Mutations in a minibinder designed against bacterial orotate phosphoribosyltransferase

The binder, a helical protein of 63 residues, covered a largely helical surface of bacterial orotate phosphoribosyltransferase, where an exposed nonpolar ridge lay beside polar and charged side chains.

Target sequence: MPRLAQNEDGEDKHPDKGRRKVHRQKPDKGLTPVGQYARNGLLSLLVEKSFMFSETPTFKLASGKMSSYYVNCKKTAYDAEGINLIGSVVFDAVKKYSPTAVGGLTLGADPIAIAVAGESFRRGSPIKAFVVRKVTKEHGTKSPVEGDVSAGDAVVILEDVITTGDSALTAIKSARDFGLKVLAVVALVDRQEGGRERLLAEVPAVEAIFTKDELLAHLRSQN

Starting binder sequence: SEIERQAIEAGRRAARTGSEEDLKRFEDKIWELIEVLGPRGRLSARLHYILEDLYLAAERARQ

Here is the predicted structure of the unmutated complex.
């Protein structure tokens, strides 16, 4: 069970009414109390709006495979409360890489990139956004990279969900062909199906805000 | 709730004074809020924005 799922550790019998002791962090250590509050809120909302589990694999994936897990981050990303939390949490995750821009393959990454850009301005540390379109023969030699970016810019590739890693790999290739330096991939959810490992062969860092197991543990703590 | 009100009040004080002690009290209240809400509590994006704005203001006041 995740630690957030339990408010139970009364065995640690301090006279403070049996609450679990929480190790506190200083503001300058990356995970501030405000950041943790936002992360907890995003976890709850993703589980509420974007995540389902079935003991029997009843969900058909785009690959045709059946799965016990349904993950659709767009249900949270297109929610007004959800997009605000996504902007805050993902900004905190990407800022350590000092990127000039963030972006990824349309459509999963689009709302996330825009939310980060907006949040970055509010925080006084602006980060630009871009999008990678899916390439078609109609566009010929036109780059699929759109946004306020230039060759030489250092970027983080965003994803809503890492599954096989194919979408992020496509975005990485297109970004590099445009002349961008890819610092990392940051996703909202890693389904833990091998995509993270594939991406680590191509970029120096891959992070997910949550894993599928973390979402499942939270769902079960609510039941 | 009372815990939420206390966190906001601590944040306002930290933003006014810029003192390390008031910032620590503010952070302690946010940690208490997190603990009280637990996995079953619904967290508010509106409250997050309020707390984040106060935190940024308190950091600026310390400089």
């Amino acid at each position: 069970m995740p630690r957030l799922a339990q408010n139970e550790d009364g065995e640690d019998k301090h006279p403070d009414k049996g609450r679990r002791k929480v190790h506190r962090q200083k503001p300058d250590k990356g995970l501030t109390p405000v950041g943790q509050y936002a992360r907890n809120g995003l976890l709850s909302l993703l589980v509420e709006k974007s995540f389902m589990f079935s003991e029997t694999p009843t969900f058909k994936l785009a690959s045709g495979k059946m799965s016990s897990y349904y993950v659709n981050c767009k249900k949270t990303a297109y929610d007004a409360e959800g997009i605000n939390l996504i902007g805050s949490v993902v900004f905190d995750a990407v800022k350590k890489y000092s990127p000039t821009a963030v972006g990824g393959l349309t459509l999963g990454a689009d709302p996330i990139a825009i939310a980060v850009a907006g949040e970055s301005f509010r925080r006084g540390s602006p980060i630009k956004a871009f999008v990678v379109r899916k390439v078609t023969k109609e566009h010929g030699t036109k780059s699929p990279v759109e946004g306020d970016v230039s060759a030489g810019d250092a970027v983080v590739i965003l994803e809503d969900v890492i599954t096989t890693g194919d979408s992020a790999l496509t975005a990485i290739k297109s970004a590099r062909d445009f002349g961008l330096k890819v610092l990392a991939v940051v996703a909202l959810v890693d389904r833990q199906e091998g995509g993270r490992e594939r991406l680590l062969a191509e970029v120096p860092a891959v992070e997910a805000i949550f894993t599928k197991d973390e979402l499942l543990a939270h769902l079960r703590s609510q039941n | 709730s009372e815990i939420e009100r206390q966190a906001i009040e601590a944040g306002r004080r930290a933003a006014r004074t810029g003192s390390e002690e008031d910032l620590k009290r503010f952070e302690d209240k946010i940690w208490e809020l997190i603990e009280v809400l637990g996995p079953r509590g619904r967290l508010s994006a509106r409250l997050h924005y309020i707390l984040e704005d106060l935190y940024l203001a308190a950091e600026r006041a310390r400089q």

On the target, Pro33, Val34 and Tyr37 formed the ridge, with Glu81, Asn84, Leu85, Ser88, Glu119, Arg122 and Arg123 on neighbouring helices. The binder met this surface with its second and third helices and the loop between them. All structures and changes in binding were computed, and none was measured experimentally. Each design was made from, and compared with, the best one so far, called the template.

1. W31M made the starting design a poorer predicted binder, and it was not kept. Trp31, in the binder's second helix, had rested against target Arg24, Pro33 and Gln36. The methionine variant could not be placed reliably on the target, so its contacts were unknown. A narrow, flexible side chain may have been a poor substitute for the broad aromatic surface.

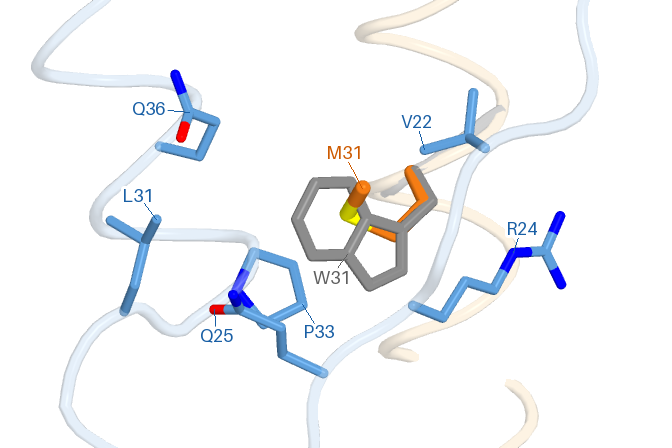
W31M laid onto the template's pose near target Arg24, Pro33 and Gln36, with the old side chain in gray, the new one in orange and target residues in blue. Here and below, any dashes link polar atoms that lie close in one sampled model; the description keeps to bonds found in a majority of the models.

2. With P39S, predicted affinity rose sharply, and this design became the template. Pro39, in the binder's loop, had only grazed target His218 and Ser221, and serine made no lasting contact. The binder shifted, however, and its Ile30 reached target Val34. The benefit was probably indirect: removing proline's backbone constraint may have let the loop and helices settle differently.

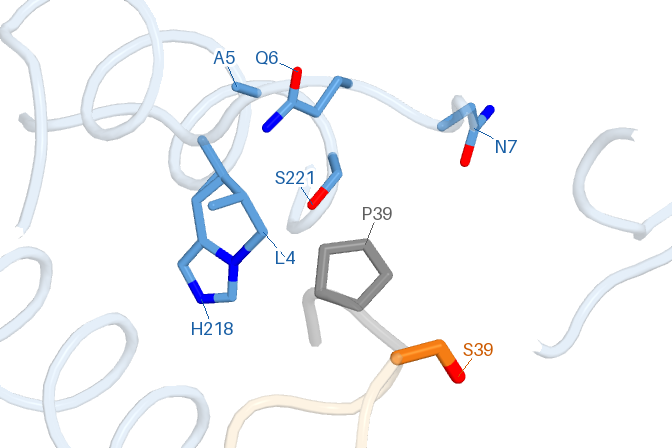
P39S, with target residues including His218 and Ser221.

3. E32A left predicted affinity essentially unchanged, and the template was retained. Neither glutamate nor alanine at this position in the binder's second helix engaged the target consistently. Although the pose moved, the negative charge appeared dispensable.

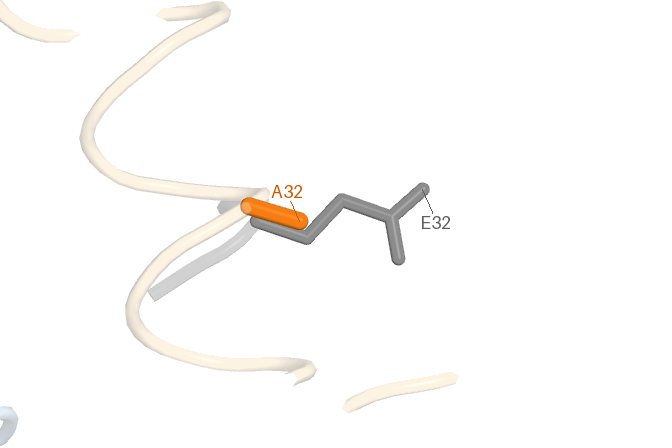
E32A, with no target residue close enough to be drawn.

4. The modelled interface was about as good with L51I as without it, so the mutation was set aside. Leu51, in the binder's third helix, had brushed target Val34, whereas isoleucine sat against both Val34 and Tyr37. Either nonpolar isomer seemed to suit the ridge, and closer contact brought no evident advantage.

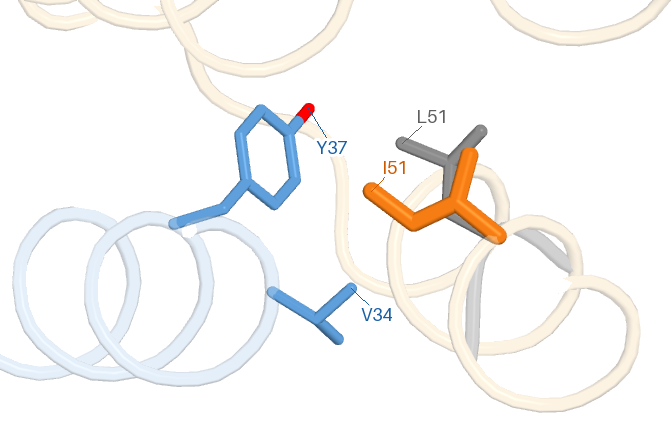
L51I, with target Val34 and Tyr37.

5. Predicted affinity fell with A45I, which was discarded. Ala45, at the start of the binder's third helix, had nestled against target Glu81 and Leu85. Isoleucine kept these neighbours and added Asn84, but binder His48 lost contact with Leu85. The bulkier, branched side chain probably crowded a place where the helix approached the target closely.

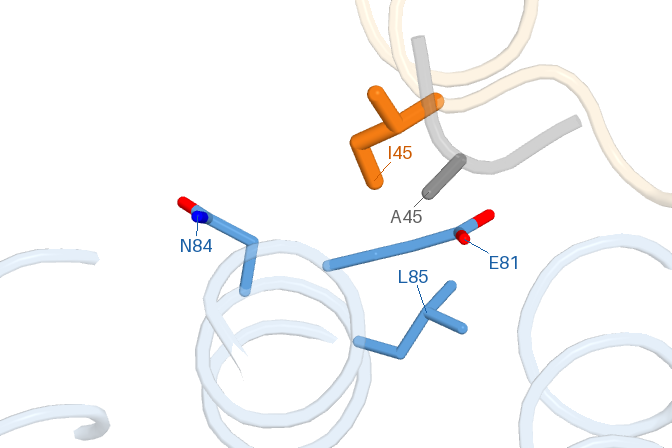
A45I, with target Glu81, Asn84 and Leu85.

6. E35H made no appreciable difference to predicted affinity and was not adopted. Glu35, in the binder's second helix, had made only glancing contact with target His23 and Arg24, and histidine merely skimmed His23. Such a peripheral position apparently gained little from either a carboxylate or an imidazole ring.

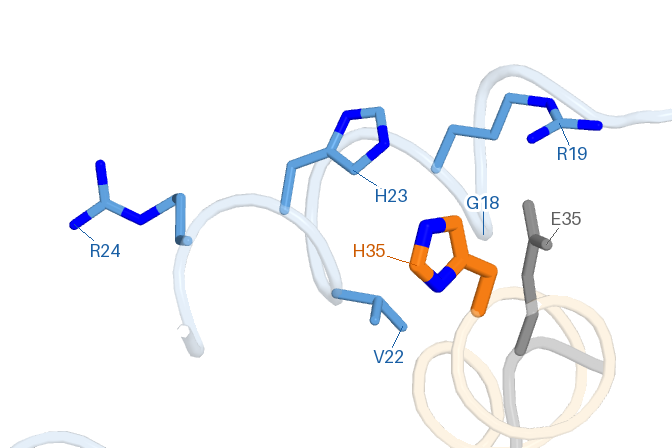
E35H, with target residues including His23 and Arg24.

7. L47M and E52L together improved the modelled interface greatly, and both entered the template. In the binder's third helix, Met47 lay against target Tyr37, as Leu47 had. Glu52 had formed salt bridges with target Arg122 and Arg123 and a hydrogen bond to Ser88, but had also sat near the like charge of Glu119. Leu52 gave up these polar interactions while staying against Val34 and Arg123. In the shifted pose, binder His48 gained contact with Val34 and Ser88, binder Tyr49 hydrogen-bonded to the backbone of Asn84, and binder Leu56 left Arg123. Relief of repulsion and better nonpolar packing may have outweighed the lost salt bridges, although neither mutation was tested alone.

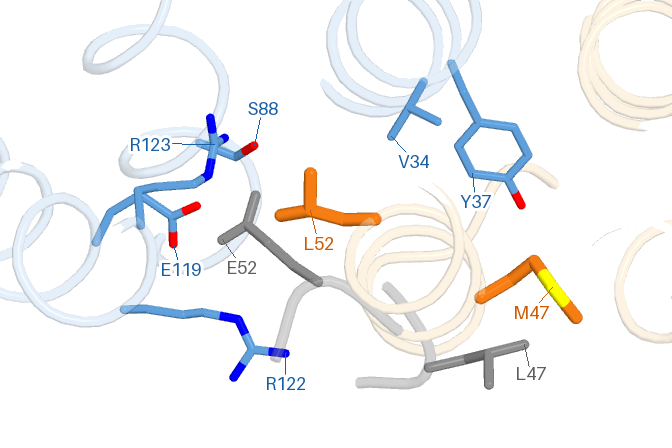
E52L and L47M, with target Val34, Tyr37, Ser88, Glu119, Arg122 and Arg123.

8. Combining D28P with L52E gave a far poorer predicted binder, and the template stood. Proline, like aspartate, only grazed target Arg24 from the binder's second helix. The restored Glu52 recovered its salt bridges to target Arg122 and Arg123, along with its proximity to Glu119. Binder His48 lost contact with Val34 and Ser88, and binder Ala45 lost its backbone hydrogen bond to Glu81. This was consistent with leucine suiting position 52 better, but proline can distort a helix and may have contributed to the loss.

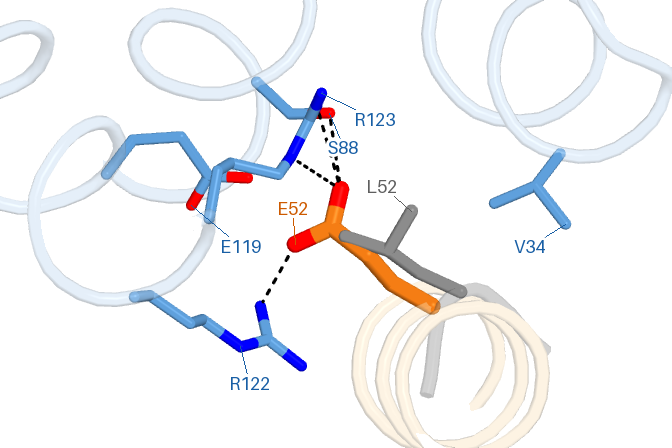
L52E, with target Val34, Ser88, Glu119, Arg122 and Arg123.

9. I34R caused a large decrease in predicted affinity and was rejected. Ile34, in the binder's second helix, had lain against target Gln36 and Tyr37. No dependable arrangement of the complex emerged for the arginine variant. A long, charged side chain was presumably ill suited to a place that had held a compact hydrophobic one.

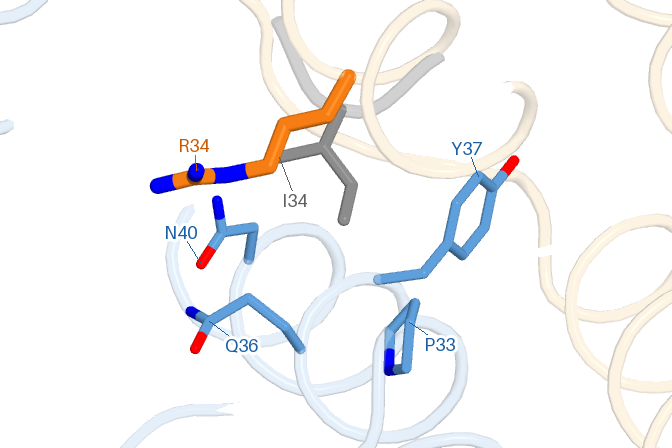
I34R laid onto the template's pose, with target Pro33, Gln36, Tyr37 and Asn40.

10. After E32D, predicted affinity stayed about level, and the template was unchanged. Aspartate made no persistent contact with the target, although neighbouring binder Trp31 picked up target Gln25. As with alanine, the result suggested that this position lay outside the working interface.

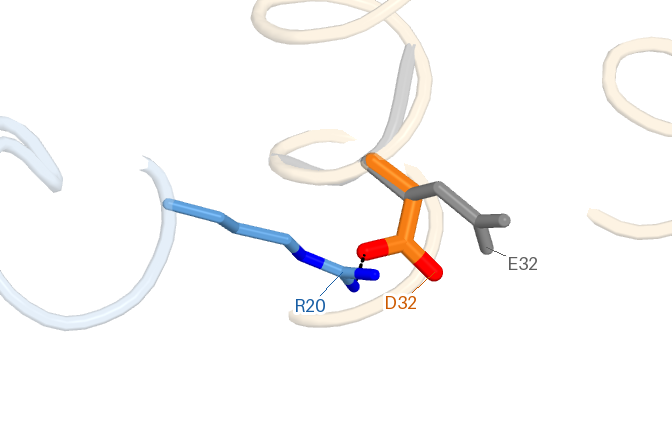
E32D, with the old binder laid onto the new pose and target Arg20 drawn.

11. The modelled interface deteriorated markedly with I34Y, which was dropped. Tyrosine still met target Gln36 and Tyr37, but the binder moved. Its Leu37 gained contact with Tyr37, while its Leu51 lost that contact and its Ser44 lost a backbone hydrogen bond to the same residue. Binder Tyr49 also parted from target Glu119. Taken with the arginine variant, this suggested that position 34 had little room for larger side chains.

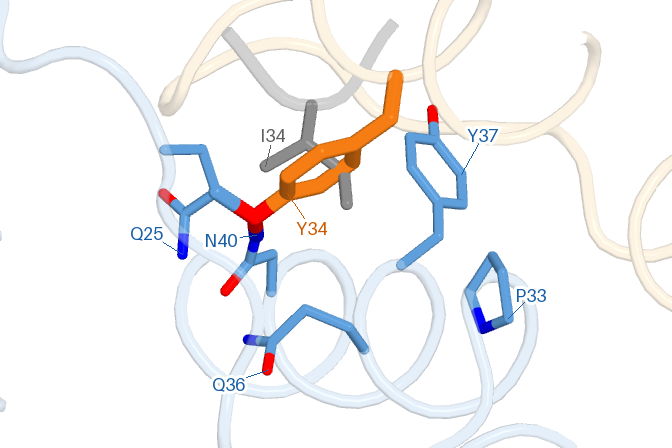
I34Y, with target residues including Pro33, Gln36, Tyr37 and Asn40.

12. W31Y gave a predicted binder comparable to the template and was not carried forward. Tyrosine preserved tryptophan's contact with target Pro33 and exchanged Arg24 and Gln36 for Gln25, hydrogen-bonding to its backbone. Binder Ile34 and Tyr55 also reached target Asn40 and Pro33, respectively. Since methionine had fared worse in the starting design, an aromatic ring seemed to be the useful feature here.

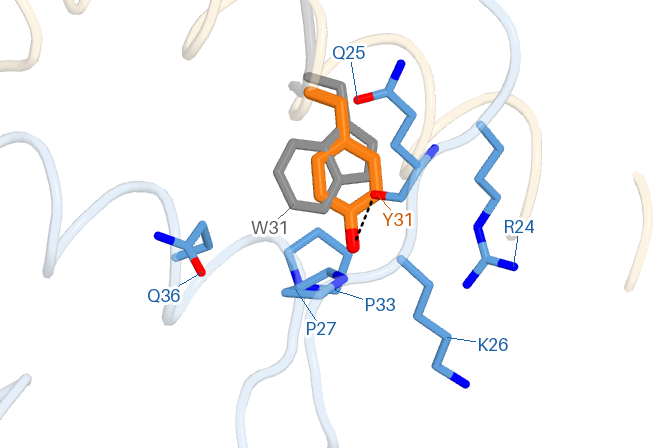
W31Y, with target residues including Arg24, Gln25, Pro33 and Gln36.

13. Predicted affinity fell steeply with I30T, and isoleucine was retained. Both residues, in the binder's second helix, touched target Pro33 and Val34. The variant even gained contacts elsewhere, including a hydrogen bond from binder His48 to the backbone of Val34, so the contacts did not explain the loss. One possibility was that the smaller, polar threonine covered the nonpolar ridge less well.

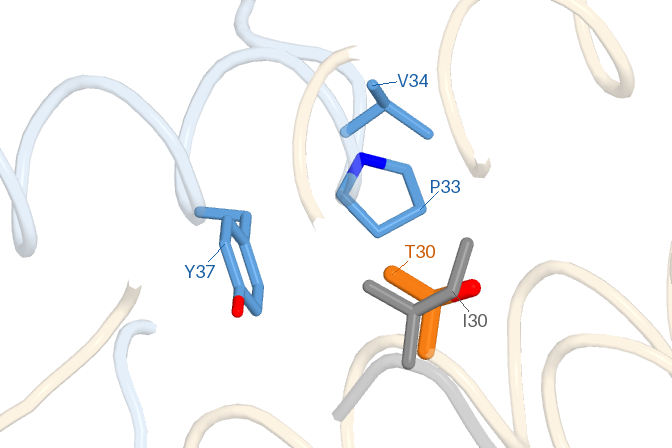
I30T, with target Pro33, Val34 and Tyr37.

14. G41V decreased predicted affinity and was not kept. Gly41, in the binder's loop, had lightly touched target Ser44, whereas valine had no stable partner. The pose changed, and binder Arg42 gained contact with target Ser44 and Leu45 and a salt bridge to Glu81. However, binder Leu43 left target Asn40, and binder Ser44 lost its backbone hydrogen bond to Tyr37. The loop may have needed a backbone conformation that glycine adopts more readily than valine.

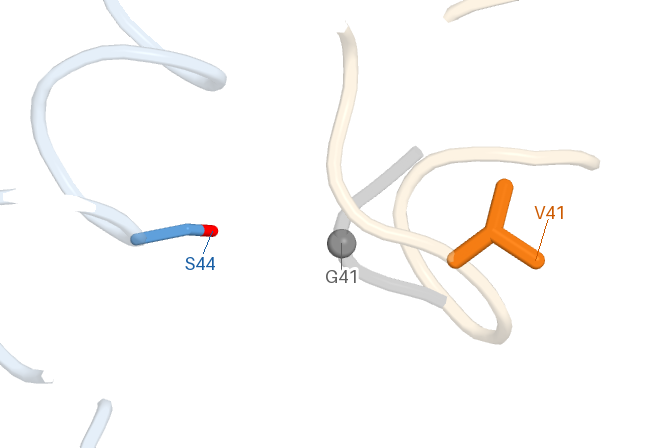
G41V, with target Ser44.

15. With A45M, the design was a much poorer predicted binder, and the template again stood. Methionine touched target Glu81, Asn84 and Leu85 but lacked alanine's backbone hydrogen bond to Glu81. As the binder shifted, it gained some contacts, but its Ile30, Leu43 and Ser44 lost their links to target Val34, Asn40 and Tyr37, respectively. Both branched and unbranched replacements had now fared worse than alanine, pointing to size as the likely problem.

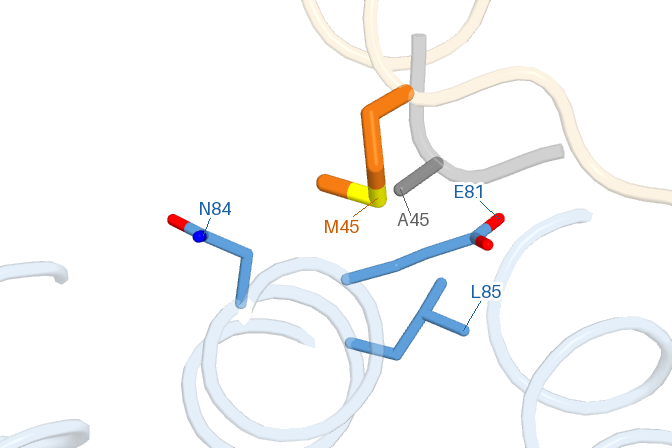
A45M, with target Glu81, Asn84 and Leu85.

16. L43Y increased predicted affinity and became part of the template. In the binder's loop, tyrosine kept leucine's contacts with target Tyr37, Asn40 and Gly41 and added a hydrogen bond to Asn40. The pose adjusted: binder Arg40 hydrogen-bonded to the backbone of target Ser221, binder Arg42 formed a salt bridge with Glu81, and binder Trp31 reached Thr32, while binder Ile30 left Val34. Tyrosine probably suited this partly polar patch because it could both cover the surface and hydrogen-bond to it.

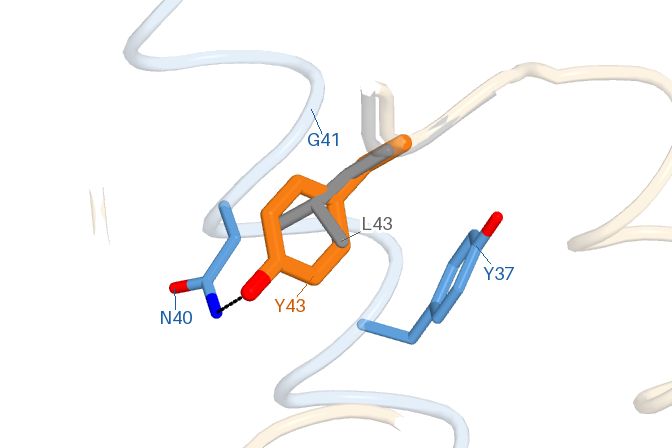
L43Y, with target Tyr37, Asn40 and Gly41.

The best design overall carried P39S, L43Y, L47M and E52L. It was a far better predicted binder than the starting design, and its interface was modelled with confidence.

Final binder sequence: SEIERQAIEAGRRAARTGSEEDLKRFEDKIWELIEVLGSRGRYSARMHYILLDLYLAAERARQ

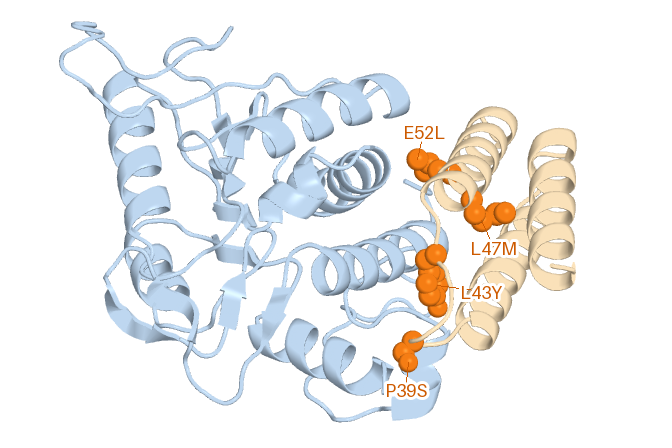
The final complex, with the target in pale blue, the binder in pale orange and side chains that differ from the start as orange spheres.

The predictions favored hydrophobic coverage of the target's ridge from Pro33 to Tyr37, with isoleucine at binder positions 30 and 34, an aromatic ring at 31, and either leucine or isoleucine at 51. In the binder's loop, they favored serine over proline at 39, glycine at 41 and tyrosine at 43. Alanine was preferred at binder position 45, close against target Glu81 and Leu85. Leucine at 52, alongside methionine at 47, was preferred to glutamate despite the nearby target arginines, although its separate contribution remained uncertain. Binder Ser44, His48 and Tyr49 supplied hydrogen bonds to target Tyr37, Ser88 and Asn84, respectively, but were never varied, while binder positions 32 and 35 tolerated the changes tried.

The predictions disfavored added bulk at binder positions 34, 41 and 45, a smaller polar residue at 30, and loss of the ring at 31. Extra contacts or salt bridges alone did not reliably raise predicted affinity, and the models appeared to favor side chains that let the binder's loop and helices sit closely around target Tyr37.